# A minibinder against a DUF2203 family protein

The binder covers a patch of strands and loops on a DUF2203 family protein from Chloroflexota. The patch combines hydrophobic side chains, charged groups and accessible loop backbone, and the 94-residue binder meets it with its helices 4 and 5. Every structure and binding outcome here is computed, not measured.

Target sequence: MERRQFTLDEANALVPWLEETFQRLANMRREQTDAQSRLDELLEHRGSNGSSSSNETMQQAQGNVDRLARLMEEGFQDILAEGIIVRDVATGLVDFPSQREGREVFLCWIRGEEPIDFWHETNRGFAHRQPL

Starting binder: SSDLSEAFFGKDDPEVKEAYKVVEEAAEKDPDVKKALDELKAVVAKGPKVEFGDVFHAIIQMARLAGKAGDEKLIDALETLEFRAEELQAKAQQ

Structure prediction before any mutation:
């Protein structure tokens, strides 16, 4: 099966959804960082193995870290399911396969840009992107 | 360990080593490139604690500057570093 090819209009239509999705991922990463800090504090401050309340609190902190990791993976997979190539999740850099003058290229987008204004050859990266 | 730092700057890869030299030369001439390169060096120096999003951010900053300047030599070098960062990120996730 051939990978999905986007027109510029199709890719632009997904930009608001990508912004929302990357915002959600960024929020979950911050929440996961907080959950990890909580777990680290519990491990550093309380080595007690005799308290069931302490054990339950550490299990909840670990569970939050794991749940957020799973949710972030699901959000990432939602982007992949559209046929979008994710270059870097943290910066929100993606490529959309597209056609230009009879050959495949990538429409290049990074979080915060609107509309999509750039493309590059499939064997090039962000540094070589060209204006549309 | 500093293995990721040495790998990123091309100890084992002549193309990456040459790309890094091109970026250093550009940084000598452009204080904005120098600032972004210093940021990249600081991020990579974290070793196992490196956040690759910060690596890409620093490379992207320099790529925007290179594009504005029309500096094709610097653009080529930054693409080499971009692909190296992707390669090293993939290895770190194994």
């Amino acid at each position: 099966m051939e990978r999905r090819q986007f027109t510029l209009d199709e890719a632009n239509a997904l930009v608001p959804w990508l912004e929302e999705t990357f915002q959600r991922l960024a929020n979950m990463r911050r929440e996961q960082t907080d959950a990890q800090s909580r777990l680290d504090e519990l491990l550093e401050h309380r080595g007690s193995n005799g308290s069931s309340s302490s054990n339950e609190t550490m299990q909840q902190a670990q569970g939050n870290v794991d749940r957020l990791a799973r949710l972030m993976e699901e959000g990432f997979q939602d982007i992949l399911a559209e046929g979008i190539i994710v270059r870097d999740v943290a910066t929100g850099l993606v490529d959309f396969p597209s056609q230009r003058e009879g050959r495949e290229v990538f429409l290049c987008w990074i979080r915060g840009e609107e509309p999509i204004d750039f493309w590059h050859e499939t064997n090039r990266g962000f540094a070589h992107r060209q204006p549309l | 360990s500093s293995d990721l730092s040495e790998a990123f700057f091309g100890k084992d890869d002549p193309e990456v080593k040459e790309a890094y030299k091109v970026v250093e030369e550009a940084a000598e001439k452009d204080p904005d490139v120098k600032k972004a390169l210093d940021e990249l060096k600081a991020v990579v120096a974290k070793g196992p604690k490196v956040e690759f999003g910060d690596v890409f951010h620093a490379i992207i900053q320099m790529a925007r500057l290179a594009g504005k300047a029309g500096d094709e030599k610097l653009i080529d070098a930054l693409e080499t570093l971009e692909f190296r960062a992707e390669e090293l990120q993939a290895k770190a996730q194994q």

Helix 4 lies over target I110 and F126, while helix 5 follows the target's R124–H128 loop and reaches R87. Each trial makes substitutions in the incumbent, the best binder so far, and is compared with it.

## Trial 1: E79D

According to the structural model, E79D greatly decreases binding. Binder E79 forms a salt bridge with target R124 and hydrogen bonds with H128 and the G125 backbone. The variant cannot be placed reliably. Aspartate keeps the charge but is one carbon shorter, so it probably cannot reach all these partners.

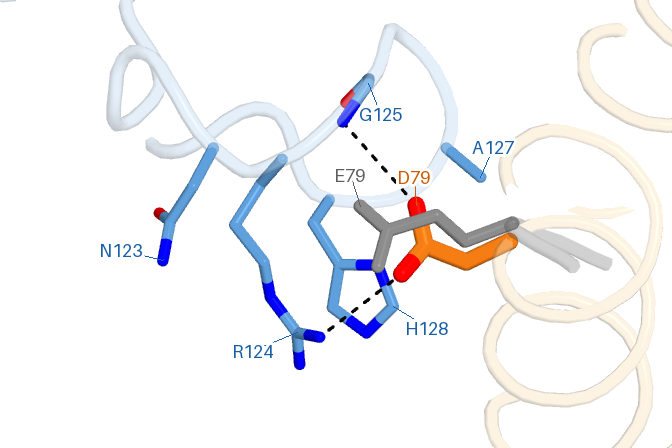
E79D near target R124, G125 and H128, with the old side chain gray, the new one orange and target residues blue. Throughout, dashed lines are the polar contacts of just the one model drawn; the text goes by what most predictions agree on, which may be fewer bonds.

## Trial 2: E86M

The E86M variant is predicted to lose much of its affinity. Binder E86 pairs with target R87, a salt bridge that neutral methionine cannot make. That loss may explain why no dependable binding arrangement emerges.

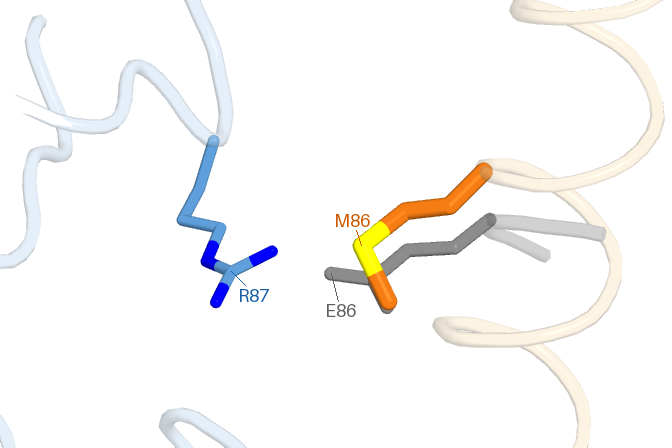
E86M beside target R87.

## Trial 3: F52Y and I75V

With F52Y and I75V, computed affinity sinks far below the incumbent's. Binder F52 only grazes target D88, whereas I75 rests against A127 and H128. Valine may leave a gap there, but the variant's placement is uncertain and neither substitution is tested alone.

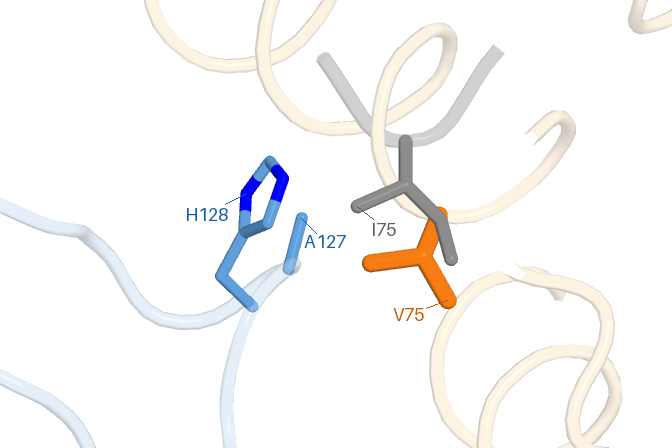
I75V beside target A127 and H128.

## Trial 4: A63V and I75T

In the model, A63V with I75T sharply decreases binding. Binder A63 sits against target F126 and A127, next to the I75 contact, and the variant finds no convincing fit. Valine could crowd the loop, or the smaller, polar threonine could weaken the packing; their effects cannot be separated.

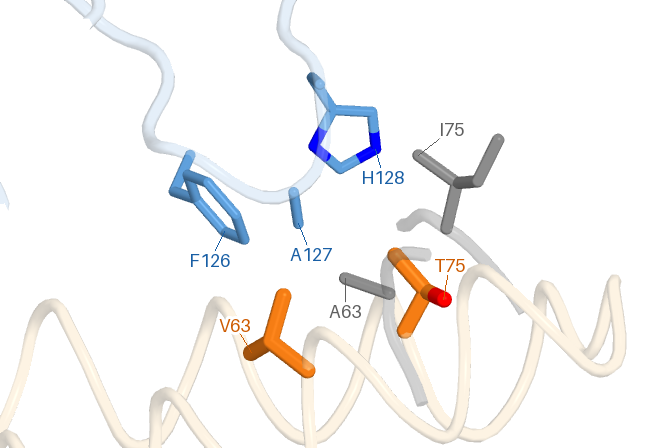
A63V and I75T near target F126, A127 and H128.

## Trial 5: E82W

The E82W variant suffers a large predicted loss of affinity. Binder E82 bridges to target R87, lies against G125 and F126, and hydrogen bonds to the F126 backbone. No reliable complex is modelled with tryptophan, which is bulky and lacks the carboxylate that this spot seems to need.

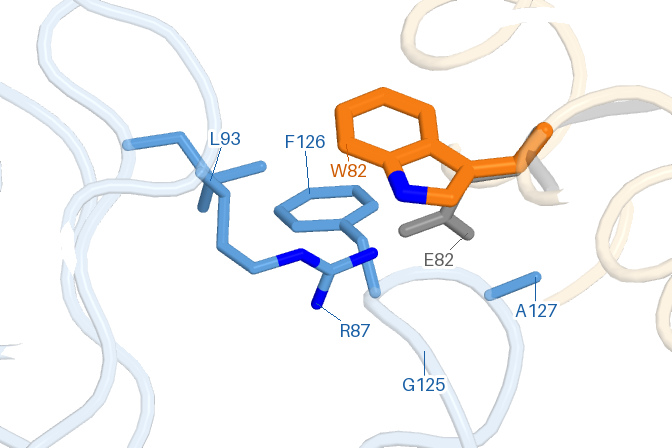
E82W, laid onto the earlier design's pose, near target R87, G125 and F126.

## Trial 6: R64D

The R64D variant's expected affinity falls far below the incumbent's. Binder R64 pairs with target E113 and leans on F126, though it also sits near the like-charged R129. The variant has no trustworthy placement. Aspartate probably gives up the F126 contact and turns attraction to E113 into repulsion.

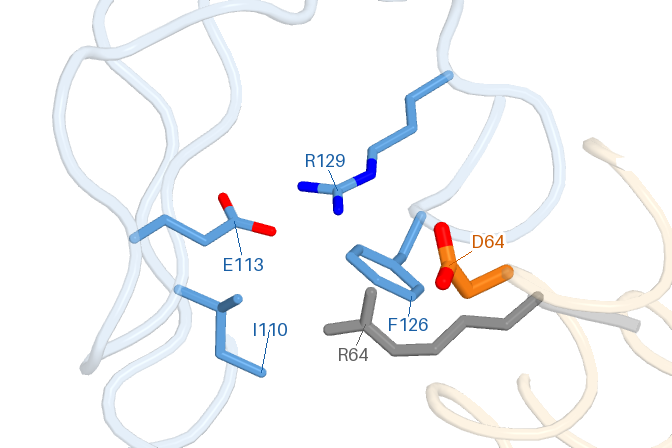
R64D among target E113, F126 and R129.

## Trial 7: G53D

According to the model, G53D greatly decreases binding. Binder G53 lies at the edge of contact with target D88, A90 and T91, and the variant's position is unresolved. Aspartate plausibly adds bulk where room is scarce, along with a negative charge near D88.

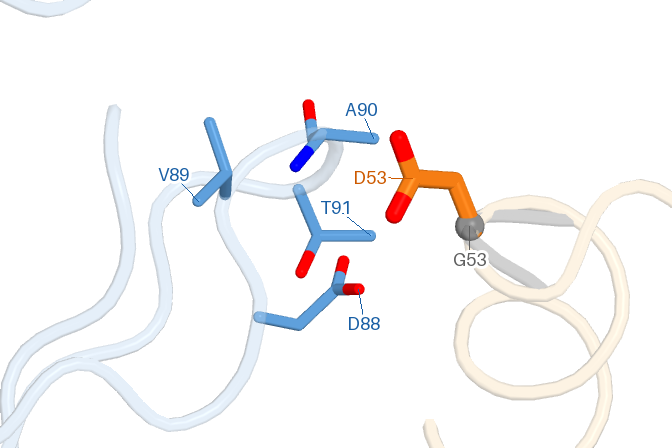
G53D, laid onto the earlier design's pose, near target D88, A90 and T91.

## Trial 8: H57R

The H57R variant gains predicted affinity. Binder H57 only brushes target T91, whereas arginine lies against it and donates a hydrogen bond to the A90 backbone. The longer side chain appears to bring this loop within reach. H57R is carried forward in the new incumbent.

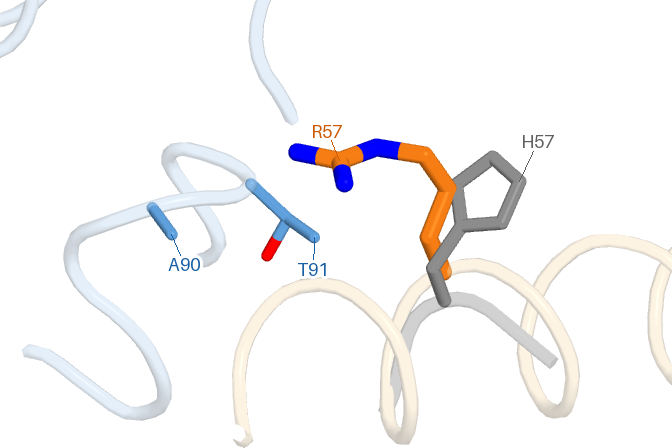
H57R beside target A90 and T91.

## Trial 9: F83Y

The F83Y variant's modelled affinity drops far below the incumbent's. Binder F83 rests on target R124 and G125, but tyrosine makes only marginal contact with them, R87 and N123. Binder E82 also loses its packing against F126 and a hydrogen bond it makes in the incumbent to the A127 backbone. The added hydroxyl seems to disturb how helix 5 sits on the loop.

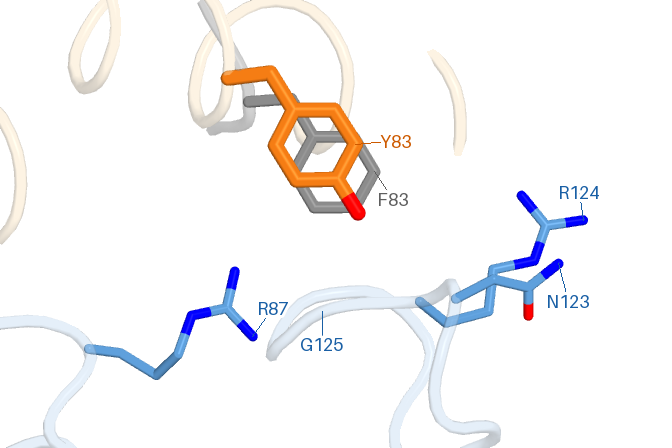
F83Y near target R87, N123, R124 and G125.

## Trial 10: E82L and E86R

Together, E82L and E86R strongly decrease computed binding. In this incumbent, binder E82 hydrogen bonds to the backbone of target F126 and A127, while E86 only skims R87. The variant does not dock convincingly. Leucine cannot make those bonds and arginine puts a like charge near R87, so either could be responsible.

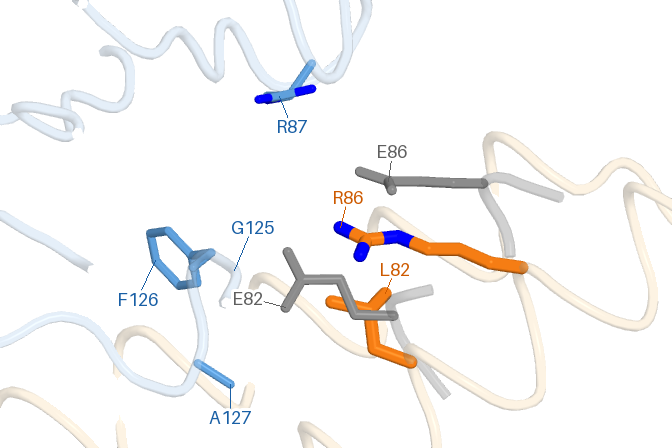
E82L and E86R near target R87, F126 and A127.

## Trial 11: I60F and Q89R

The variant with I60F and Q89R is predicted to gain affinity. Binder F60 keeps isoleucine's contacts with target T91, I110 and F126 and adds L93, apparently filling the hydrophobic patch more fully. Binder Q89 hardly meets target D88, whereas R89 forms a salt bridge with it and a hydrogen bond to the R87 backbone. Neither substitution can claim the gain alone, and both pass into the new incumbent.

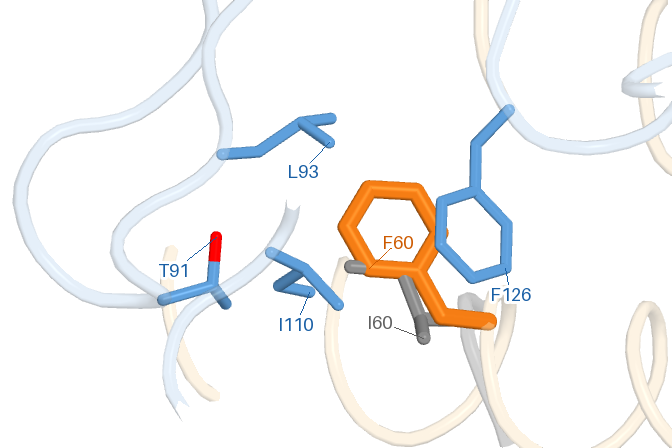
I60F among target T91, L93, I110 and F126.

## Trial 12: F60Y

The F60Y variant's affinity probably stays level with the incumbent's in the prediction. Tyrosine contacts the same target residues, T91, L93, I110 and F126. Elsewhere, binder E82 gains a salt bridge with target R87, while binder R57 loses its hydrogen bond to A90. Either ring seems to suit the patch, and the incumbent keeps F60.

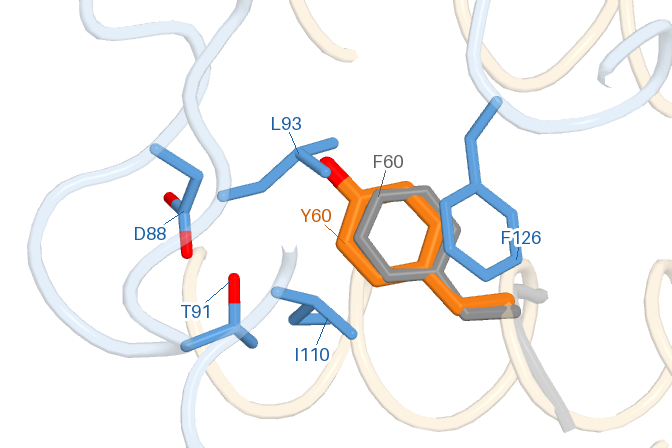
F60Y among target T91, L93, I110 and F126.

## Trial 13: E79K

According to the model, E79K greatly decreases binding. Binder E79 still links target R124, G125 and H128 in the incumbent, and the lysine variant cannot be positioned with confidence. Lysine cannot accept these hydrogen bonds and would be expected to repel R124.

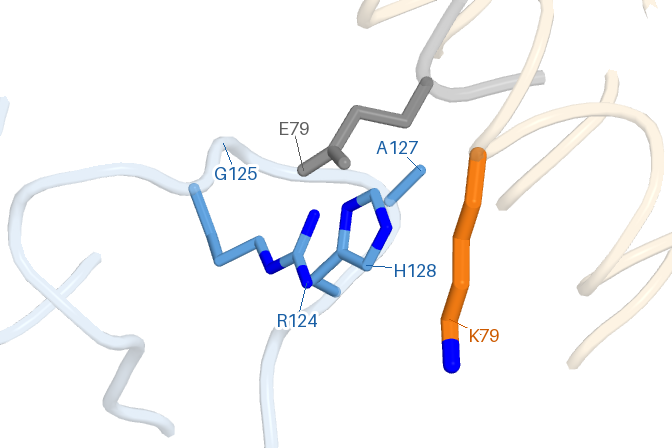
E79K near target R124, G125 and H128.

## Trial 14: R57K

The R57K variant roughly keeps its predicted affinity. Lysine loses the hydrogen bond to the target's A90 backbone and has only light contact with T91. These contacts therefore do not fully explain the earlier gain; a long, positive side chain may be enough. The incumbent retains R57.

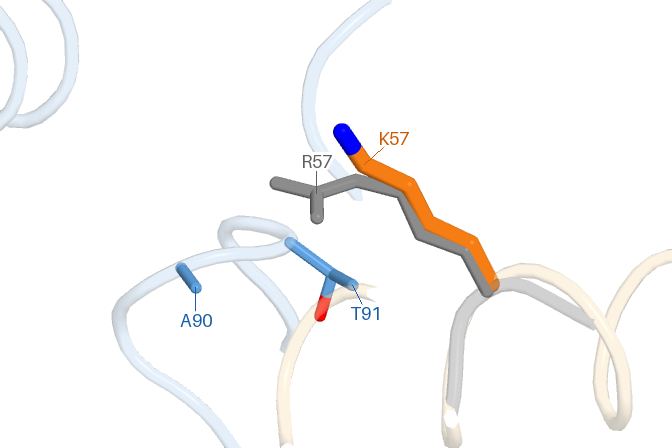
R57K beside target A90 and T91.

## Trial 15: E86D

The E86D variant's computed affinity sinks below the incumbent's. Binder E86 again forms a salt bridge with target R87 in this incumbent, but aspartate scarcely reaches it. Length appears to matter as well as charge.

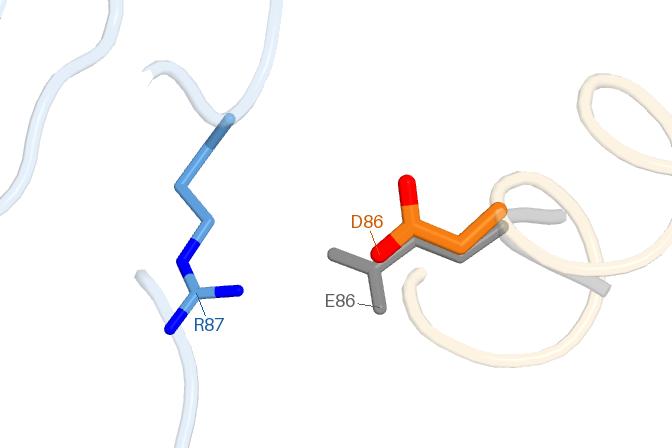
E86D beside target R87.

## Trial 16: L78F and R89K

In the model, L78F with R89K decreases binding. Binder position 78 only grazes target A127 with either side chain. K89 preserves the salt bridge to target D88 but loses the hydrogen bond to the R87 backbone. That is a plausible cause, although L78F may contribute.

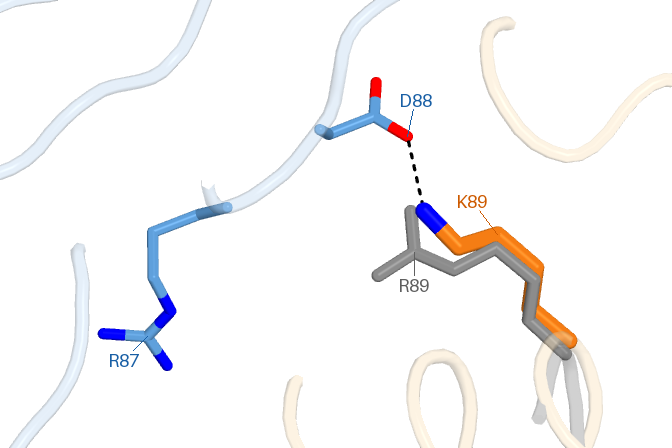
R89K beside target R87 and D88.

## Trial 17: L78K and E79Q

The variant with L78K and E79Q loses much of its predicted affinity. Binder L78 has little contact with target A127, while E79 engages R124, G125 and H128. No reliable fit is found. Glutamine keeps glutamate's length but cannot form the salt bridge, which fits the other results at position 79, though L78K is not ruled out.

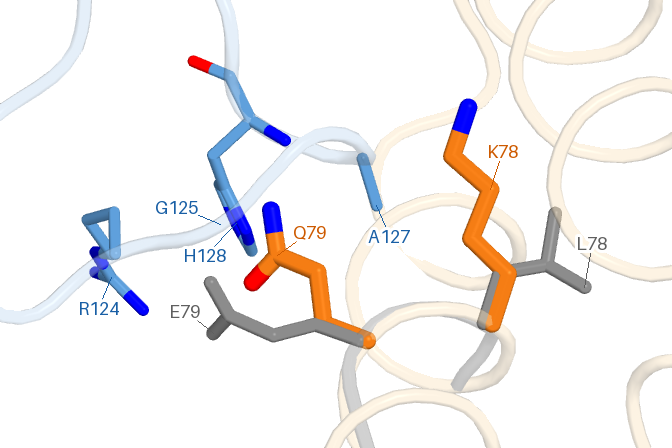
E79Q and L78K, laid onto the earlier design's pose, near target R124, G125, A127 and H128.

## The final design

The best design comes from trial 11 and carries H57R, I60F and Q89R. It has a confidently modelled interface and is predicted to bind far better than the start.

Final binder: SSDLSEAFFGKDDPEVKEAYKVVEEAAEKDPDVKKALDELKAVVAKGPKVEFGDVFRAIFQMARLAGKAGDEKLIDALETLEFRAEELRAKAQQ

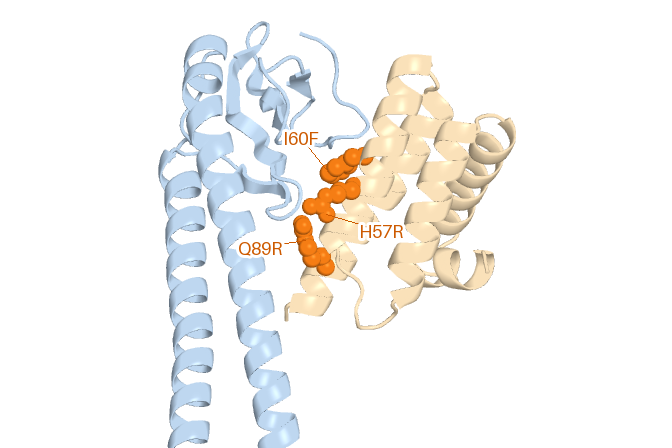
The final complex, with the target pale blue, the binder pale orange and side chains that differ from the start as orange spheres.

## What this target wants from a binder

On helix 5, the predictions favor glutamates at binder positions 79, 82 and 86. E79 engages target R124, G125 and H128, E82 bonds to the F126–A127 backbone, and E86 pairs with R87. Avoid removing or reversing these charges, or shortening 79 or 86 to aspartate. Position 83 prefers phenylalanine to tyrosine.

On helix 4, the predictions favor a long, positive side chain at 57 and support either phenylalanine or tyrosine at 60, over target L93, I110 and F126. The evidence for a ring at 60 is shared with helix 5's R89, which engages target D88 and the R87 backbone. Avoid aspartate in place of binder G53 or R64.

Binder A63 and I75 fit against the target's F126–H128 stretch and are safest retained, though both are changed only in pairs. Binder F56 contacts target D88 and binder D76 hydrogen bonds to H128, but neither is tested.